The target is a CHRD domain-containing protein from Dyadobacter; the sequence studied may be one domain of it. The binder is a 64-residue minibinder.

Target sequence: MAFSCDDHVVPEEPTEEPVTAFTSTSAGLAFNLVIYNYTFGSLGMVPVMEHGIVRVNADVNSVGILPTVDDKKIISNEAAAVKIFGVFEVVTPELKKIYYRPYAILENGNVIYGNVNSIISNP

Starting binder: SEDDEEELRRFIRRLFRVVRRILRRIFRRNGKPELEFTITFSYDPGNEDEVIEKIKKKIEKLNQ

This is the structural model for those sequences.
């Protein structure tokens, strides 16, 4: 008697696999430096190619701006890991509202963002 | 956990205090220097001193 066990590949059912995601984002100002920090809460199976902060300098009266990877990127020099990262940038001496969020570009081309926050730069 | 969040807050406050002290010294000695740089770091519990020292050295190099 012969068995044939290869009539089809059973599709994988949806699972609760870990995904690349951020859990926190914040920033602080020191003179004309902005110090951003963000945390990966988890990493998925697709490697992270690049991560950091994306940000937009906007009018202090602006609302609801979402930075993307097409805006200014401040790229971390460190490999992604489940831990806290930080990046610094120099700001101009103008009064601005800075919208920022962490980003990660995955090896498959997908882009993951964390929550947007804002801070007022005051030279 | 709550303890991890508190440790993060303490680390960020300490980093902020260190950076402000260095920049205040630089500004006092040199006026208002133009600063163009990016510094990156990561944090683990137990390596705070190393991270802060690395950042201090990078900032001090900008003033050379």
């Amino acid at each position: 008697m012969a068995f044939s066990c290869d009539d089809h590949v059973v599709p994988e059912e949806p699972t609760e696999e870990p995904v690349t995601a951020f859990t926190s984002t914040s920033a602080g100002l020191a003179f004309n430096l902005v110090i951003y920090n963000y945390t990966f809460g988890s990493l998925g199976m697709v490697p992270v190619m690049e991560h950091g902060i994306v940000r937009v300098n906007a009018d202090v009266n602006s609302v609801g701006i979402l930075p993307t990877v097409d805006d200014k990127k401040i790229i971390s020099n460190e490999a992604a890991a489940v831990k806290i990262f930080g990046v610094f940038e120099v700001v101009t001496p103008e009064l601005k509202k800075i919208y920022y969020r962490p980003y990660a570009i995955l090896e498959n081309g997908n882009v993951i963002y964390g929550n947007v926050n804002s801070i007022i730069s005051n030279p | 956990s709550e303890d991890d969040e508190e440790e993060l807050r303490r680390f960020i406050r300490r980093l902020f205090r260190v950076v402000r002290r260095i920049l205040r010294r630089i500004f006092r000695r040199n006026g208002k220097p133009e600063l163009e740089f990016t510094i990156t770091f990561s944090y683990d519990p137990g390596n705070e001193d190393e991270v802060i020292e690395k950042i201090k050295k990078k900032i001090e190099k900008l003033n050379q």

The site is a strand of the target, running from Phe85 to Val90, together with nearby strands and loops. In the starting design, the binder's strand 1 pairs with this stretch through backbone hydrogen bonds to the target's Ile84, Gly86 and Phe88. The binder's helix 1 lies over the target's Phe31, Leu33, Ile35 and Asn37, and its helix 2 reaches the target's Phe88 and Glu78.

All structures and changes in binding reported here are computed, not measured. Each mutant is made from the baseline, the best design so far, and compared with it.

## Mutant 1: position 22

The Ile22Leu variant of the binder gains predicted affinity. Neither side chain at this helix 1 position makes steady contact with the target, and small shifts elsewhere do not explain the gain. Leucine favors helices more than isoleucine does, so it may steady the binder's own fold. Ile22Leu enters the baseline.

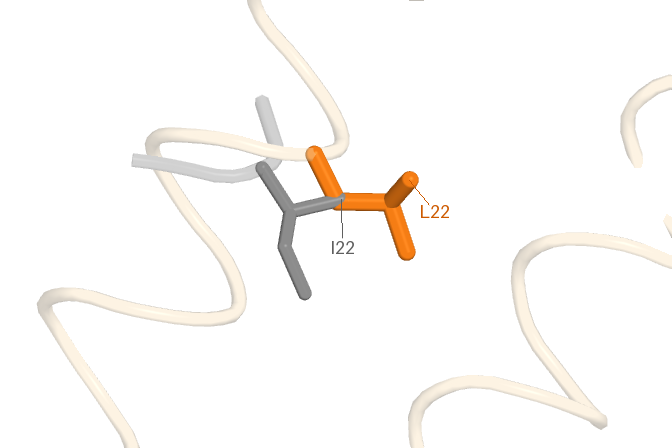
Ile22Leu, with no target residue close enough to draw; close-ups show old side chains gray, new ones orange and target residues blue. These views use one predicted model apiece and draw its polar contacts as dashes; some don't hold up in repeat predictions, and the text doesn't count them.

## Mutant 2: positions 35, 42, 43 and 55

Consider Leu35Met/Ser42Val/Tyr43Glu/Ile55Leu, which sharply worsens predicted binding and leaves no reliable complex. In the baseline, the binder's Ser42 hydrogen-bonds to the target's Glu78 and Lys83, which a valine side chain cannot do. The binder's Tyr43 rests against the target's Ile84, a poor neighbor for glutamate. Either could matter, but the four effects cannot be separated.

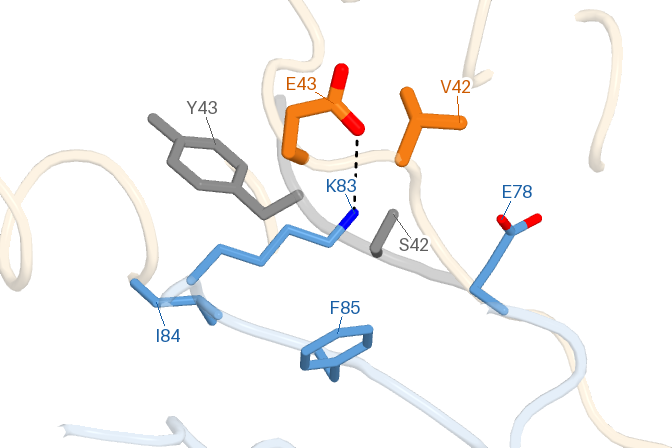
Ser42Val and Tyr43Glu with the target's Glu78, Lys83, Ile84 and Phe85.

## Mutant 3: position 9

Arg9Glu appears, in the prediction, to impair binding. This helix 1 position has no steady target contact before or after, so contacts leave the loss unexplained. The binder already begins with a run of acidic residues, and another negative charge nearby may strain the helix. Arg9 stays.

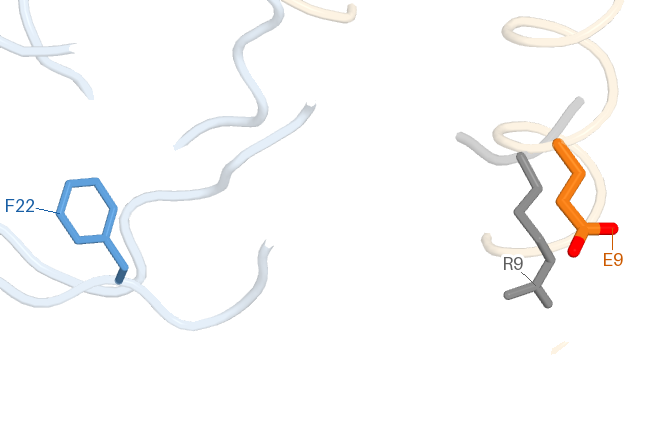
Arg9Glu with the target's Phe22.

## Mutant 4: positions 12, 19, 36 and 41

Predicted binding after Ile12Val/Val19Gln/Glu36Lys/Phe41His is far worse than the baseline's, and the binder's placement becomes uncertain. In the baseline, the binder's Val19 sits against the target's Leu33 and Phe88, and its Phe41 covers the target's Gly86 to Phe88. Making both more polar plausibly disrupts this hydrophobic patch, although neither mutation is tested alone.

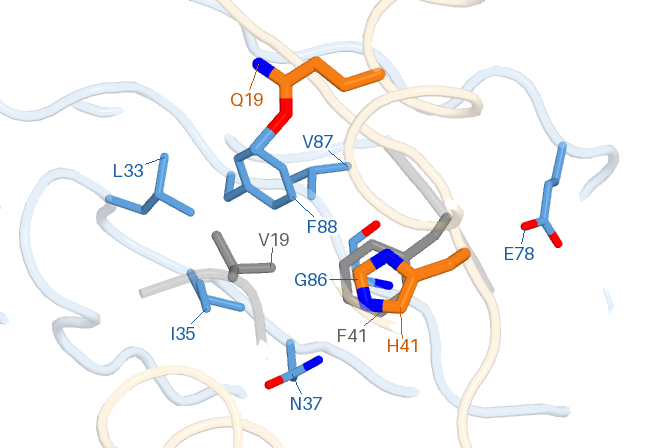
Phe41His and Val19Gln with target residues including Leu33, Ile35, Gly86 and Phe88.

## Mutant 5: position 8

Leu8Arg, when placed in the baseline, leaves predicted binding about where it was. Arginine at this helix 1 position preserves leucine's contact with the target's Ile84 and adds a hydrogen bond to the target's Ser24. The new bond may only repay the cost of ordering a long, charged side chain. Leu8 stays.

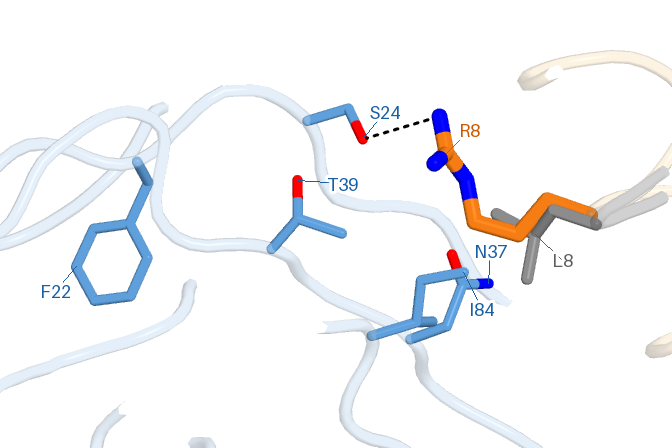
Leu8Arg with target residues including Ser24, Asn37 and Ile84.

## Mutant 6: position 16

The Phe16Met variant roughly keeps its predicted affinity. Phenylalanine reaches from helix 1 to the target's Leu33 and Ile35; methionine keeps Ile35 and trades Leu33 for Gly28. A flexible hydrophobic chain seems to serve as well as an aromatic ring here. The baseline is unchanged.

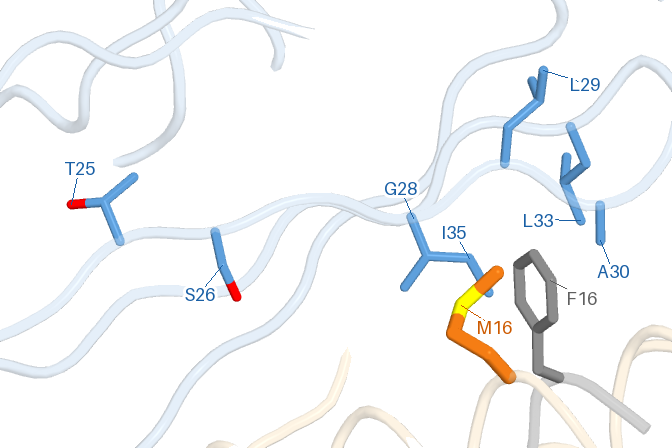
Phe16Met with target residues including Gly28, Leu33 and Ile35.

## Mutant 7: position 39

Consider Ile39Asn, which greatly weakens predicted binding and gives no trustworthy pose. The binder's Ile39, in strand 1, meets the target's Phe88 through both a backbone hydrogen bond and its side chain. Asparagine probably brings an unsatisfied amide into nonpolar surroundings, and it also suits strands poorly. The mutation is dropped.

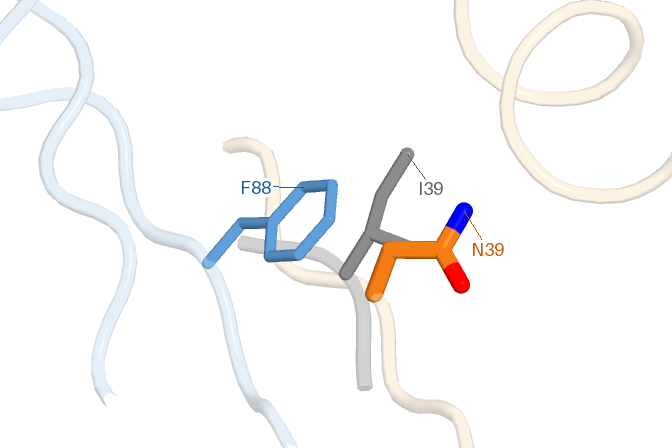
Ile39Asn with the target's Phe88.

## Mutant 8: positions 12, 16, 27 and 39

Ile12Met/Phe16Thr/Phe27Val/Ile39Trp appears to impair modelled binding. The binder's Met12 gains contact with the target's Ile35, its Val27 still meets the target's Phe31, and its Trp39 keeps both interactions with the target's Phe88. Its Thr16, however, only grazes the target's Leu33 and Ile35. That thinner packing is one possible cause among four simultaneous changes. None is kept.

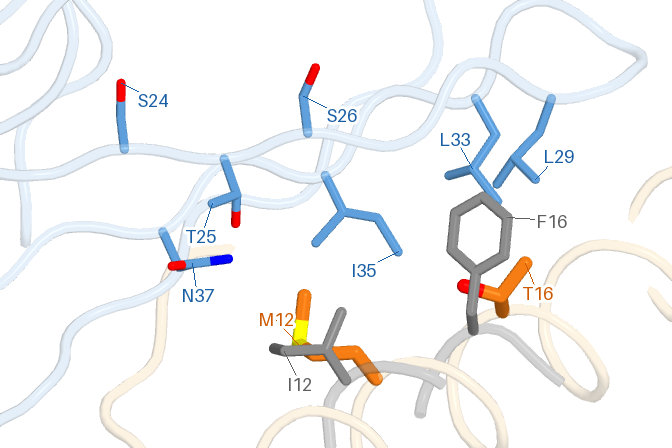
Phe16Thr and Ile12Met with target residues including Leu33, Ile35 and Asn37.

## Mutant 9: position 59

Predicted binding after Ile59Gln falls far below the baseline's, with no dependable complex. Ile59 extends from the binder's helix 2 to the target's Phe88. A polar glutamine may spoil both that contact and the packing that holds helix 2 against the rest of the binder. Ile59 stays.

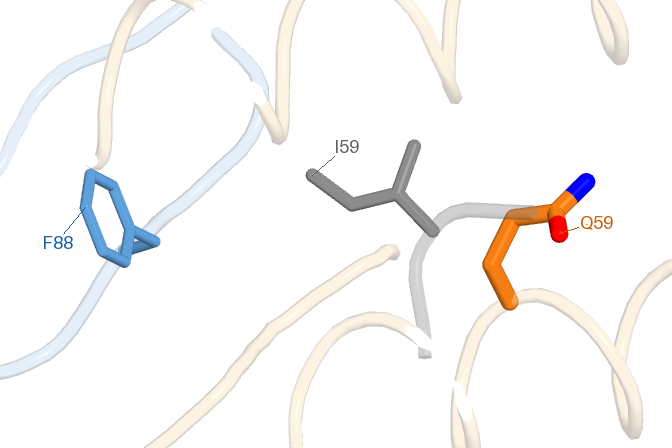
Ile59Gln with the target's Phe88.

## Mutant 10: positions 35, 37, 39 and 55

Leu35Phe/Phe37Leu/Ile39Lys/Ile55Arg, when placed in the baseline, shifts predicted binding very unfavorably, and no convincing pose remains. The binder's Phe37, Ile39 and Ile55 all contact the target's Phe88 in the baseline. Two now carry positive charges, which are costly to bury. That is a likely explanation, though no single mutation is isolated.

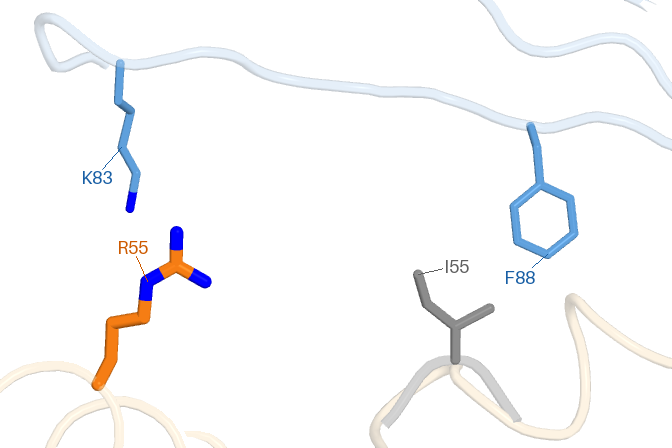
Ile55Arg, with the mutant laid onto the baseline's pose, and the target's Lys83 and Phe88.

## Mutant 11: position 42

The Ser42Trp variant loses much of its predicted affinity and has no reliable pose. Serine at this end of strand 1 lies against the target's Lys83 and Phe85 and hydrogen-bonds to its Glu78 and Lys83. Tryptophan removes the hydroxyl and probably crowds the space. Together with the earlier mutant containing Ser42Val, this suggests a need for a small polar residue.

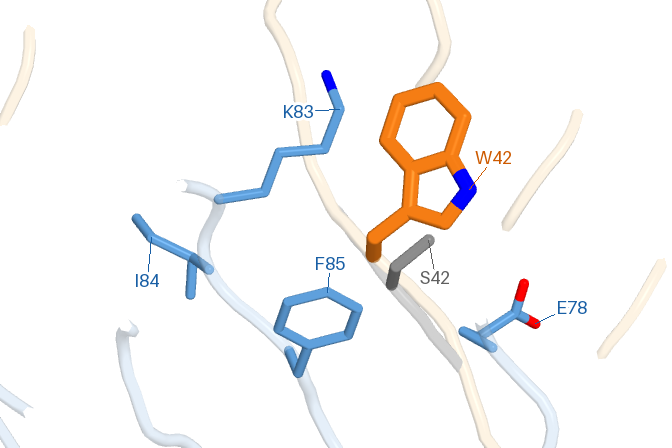
Ser42Trp with the target's Glu78, Lys83, Ile84 and Phe85.

## Mutant 12: position 23

Consider Leu23Gln, which worsens predicted binding. Leucine on helix 1 lies against Phe31 in a target loop, whereas glutamine gives up that contact and hydrogen-bonds to the target's Asn32. A polar bond that competes with water is apparently a poor exchange for hydrophobic packing. Leu23 stays.

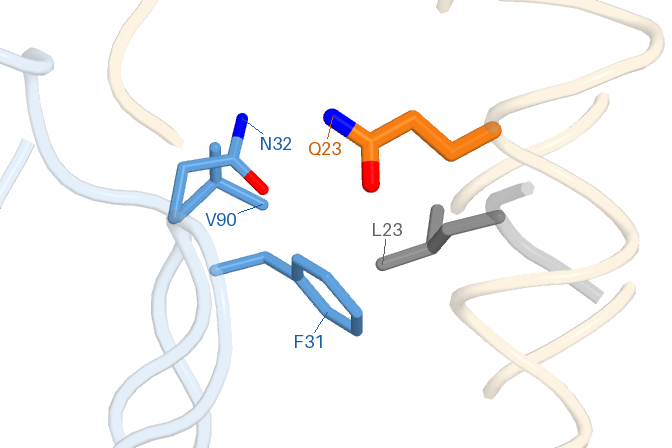
Leu23Gln with the target's Phe31, Asn32 and Val90.

## Mutant 13: positions 3, 12, 16 and 19

Asp3Ala/Ile12Asn/Phe16Leu/Val19Ala appears to improve modelled binding. All four positions lie in helix 1. Where the binder's Ile12 only brushed the target's Asn37, Asn12 hydrogen-bonds to it and also contacts the target's Ile35. The binder's Leu16 adds the target's Leu29 and Ala30 to its contacts with Leu33 and Ile35. The binder's Ala19 keeps the target's Phe88 but releases Leu33, and its Ala3 has no steady contact.

Smaller side chains may let the helix settle more snugly, but the credit belongs to the set. All four enter the baseline.

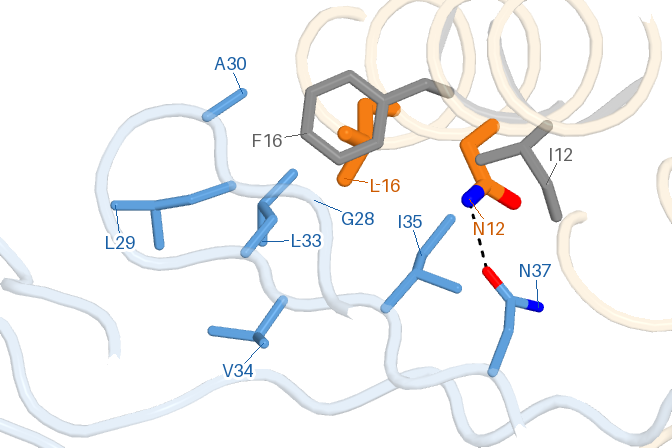
Phe16Leu and Ile12Asn with target residues including Leu29, Ala30, Leu33, Ile35 and Asn37.

## Mutant 14: position 37

Predicted binding after Phe37Asn is worse than the baseline's. Phenylalanine in strand 1 contacts the target's Phe88 and Val90, and its backbone hydrogen-bonds to Val90. Asparagine loses that bond and makes only glancing contact. The ring probably helps hold this end of the strand pairing in place, and Phe37 stays.

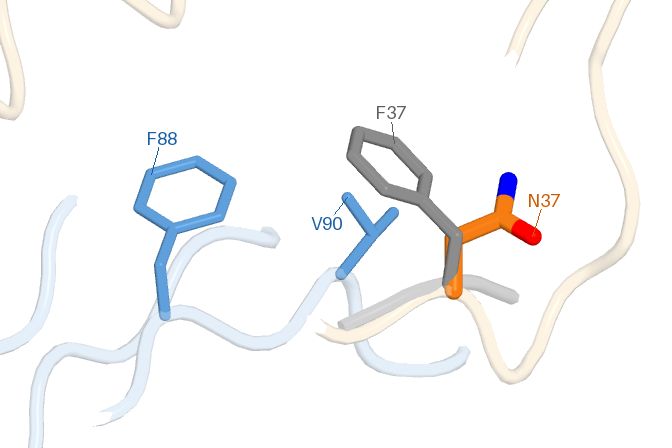
Phe37Asn with the target's Phe88 and Val90.

## Mutant 15: position 19

Ala19Leu, when placed in the baseline, shifts predicted binding sharply for the worse. Leucine keeps alanine's contact with the target's Phe88 and adds the target's Leu33, but the binder's Phe37 loses touch with Phe88. Leucine's shape may disturb the packing around that ring, despite the added contact. Ala19 stays.

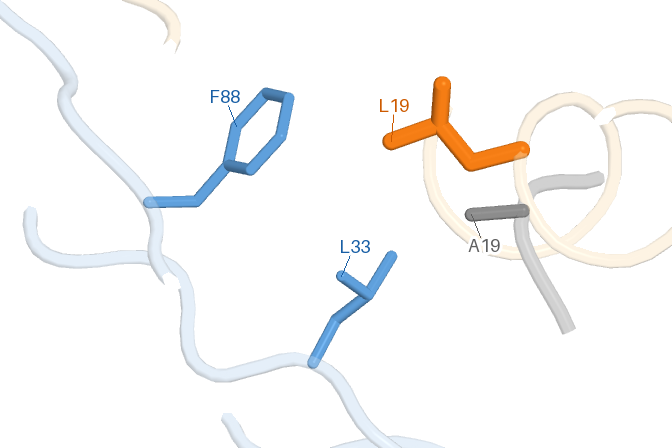
Ala19Leu with the target's Leu33 and Phe88.

## Mutant 16: position 39

The Ile39Ala variant gains predicted affinity. Alanine keeps the backbone hydrogen bond to the target's Phe88 but gives up side-chain contact, and the binder's Ser42 loses its bond to the target's Lys83. Lost contacts do not explain a gain. Alanine may relieve crowding around Phe88 without introducing the polar group that asparagine did. Ile39Ala enters the baseline.

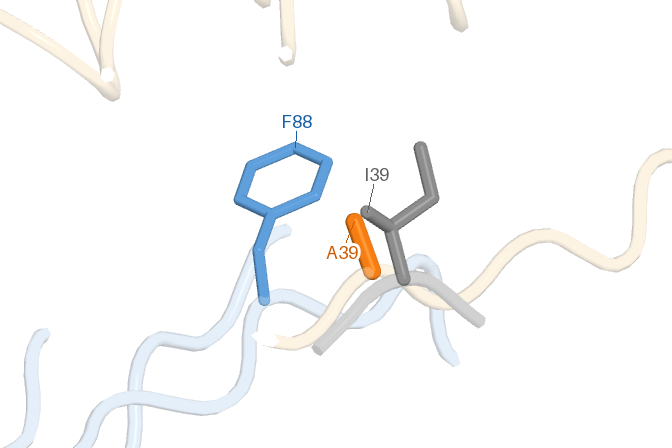
Ile39Ala with the target's Phe88.

## Mutant 17: positions 8, 12, 19 and 39

Consider Leu8Phe/Asn12Ser/Ala19Leu/Ala39Leu, which greatly worsens predicted binding. The binder's Phe8 loses contact with the target's Asn37, and its Ser12 keeps the hydrogen bond to Asn37 but loses the target's Ile35. Both new leucines press against the target's Phe88. Ala19Leu alone was predicted to be very costly and could account for much of this loss. None is kept.

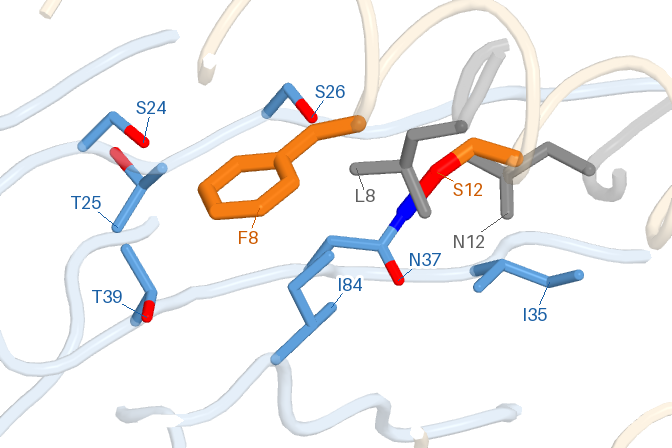
Leu8Phe and Asn12Ser with target residues including Ile35, Asn37 and Ile84.

## Mutant 18: position 19

Ala19Ile appears to have little effect on modelled binding. Isoleucine touches the target's Leu33 and Phe88, as leucine did, but the binder's Phe37 now keeps its contact with Phe88. The two side chains are equal in size, so shape probably matters: isoleucine, like the original valine, branches close to the backbone. Ala19 stays.

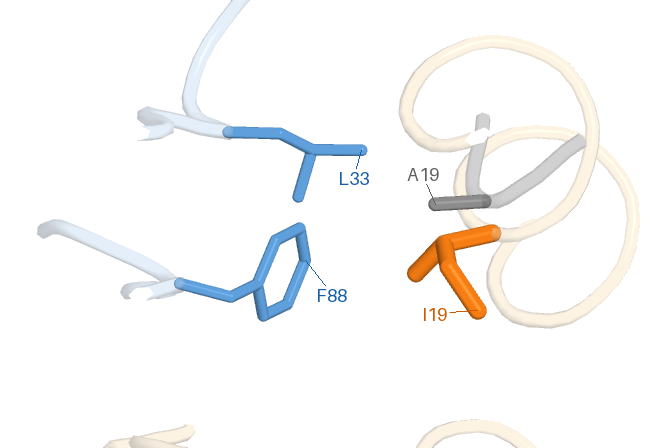
Ala19Ile with the target's Leu33 and Phe88.

## Mutant 19: position 20

Predicted binding after Arg20Gln is on par with the baseline's. Arginine on helix 1 touches the target's Leu33, while glutamine touches the target's Phe31 instead. Neither forms a hydrogen bond or salt bridge with the target, so the charge seems dispensable. The baseline is unchanged.

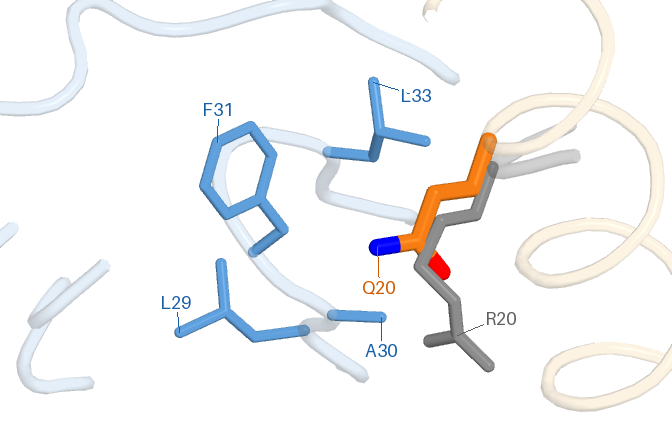
Arg20Gln with the target's Leu29, Ala30, Phe31 and Leu33.

## The best design and what the target wants

The best design is mutant 16, carrying Asp3Ala/Ile12Asn/Phe16Leu/Val19Ala/Ile22Leu/Ile39Ala. It is predicted to bind far better than the start, with a confidently modelled interface.

Final binder: SEADEEELRRFNRRLLRVARRLLRRIFRRNGKPELEFTATFSYDPGNEDEVIEKIKKKIEKLNQ

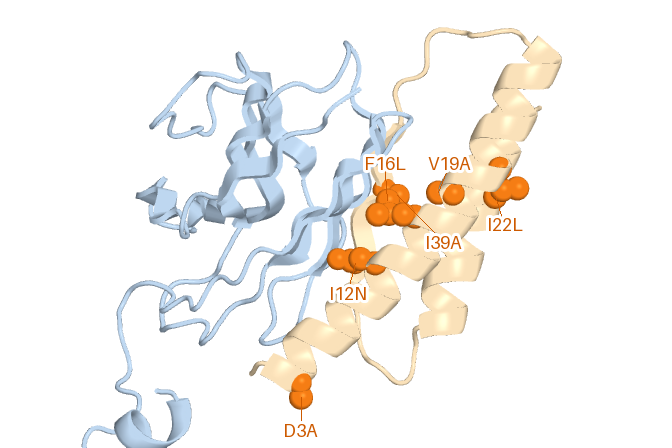
The whole final complex, with the target pale blue, the binder pale orange and side chains that differ from the start as orange spheres.

The predictions favor a binder strand whose residues 37, 39, 41 and 43 pair with the backbone of the target's Val90, Phe88, Gly86 and Ile84. Along that strand, they favor phenylalanine at 37, a small nonpolar alanine at 39, and serine at 42 to hydrogen-bond with the target's Glu78.

On the binder's helix 1, they favor hydrophobic side chains at 16 and 23, facing the target's Leu29 to Ile35. Asparagine at 12 suits the target's Asn37, although it and Leu16 improve the prediction only as part of a group. Position 19 accepts alanine or isoleucine, and positions 8 and 20 tolerate the substitutions tried singly. Away from the interface, Leu22 and Arg9 are preferred.

The predictions argue against polar side chains around the target's Phe88, particularly at binder positions 37, 39 and 59, and against glutamine at 23, tryptophan at 42 and leucine at 19. Phe88 seems to want nonpolar surroundings that fit its shape, and extra bulk there brings no predicted benefit.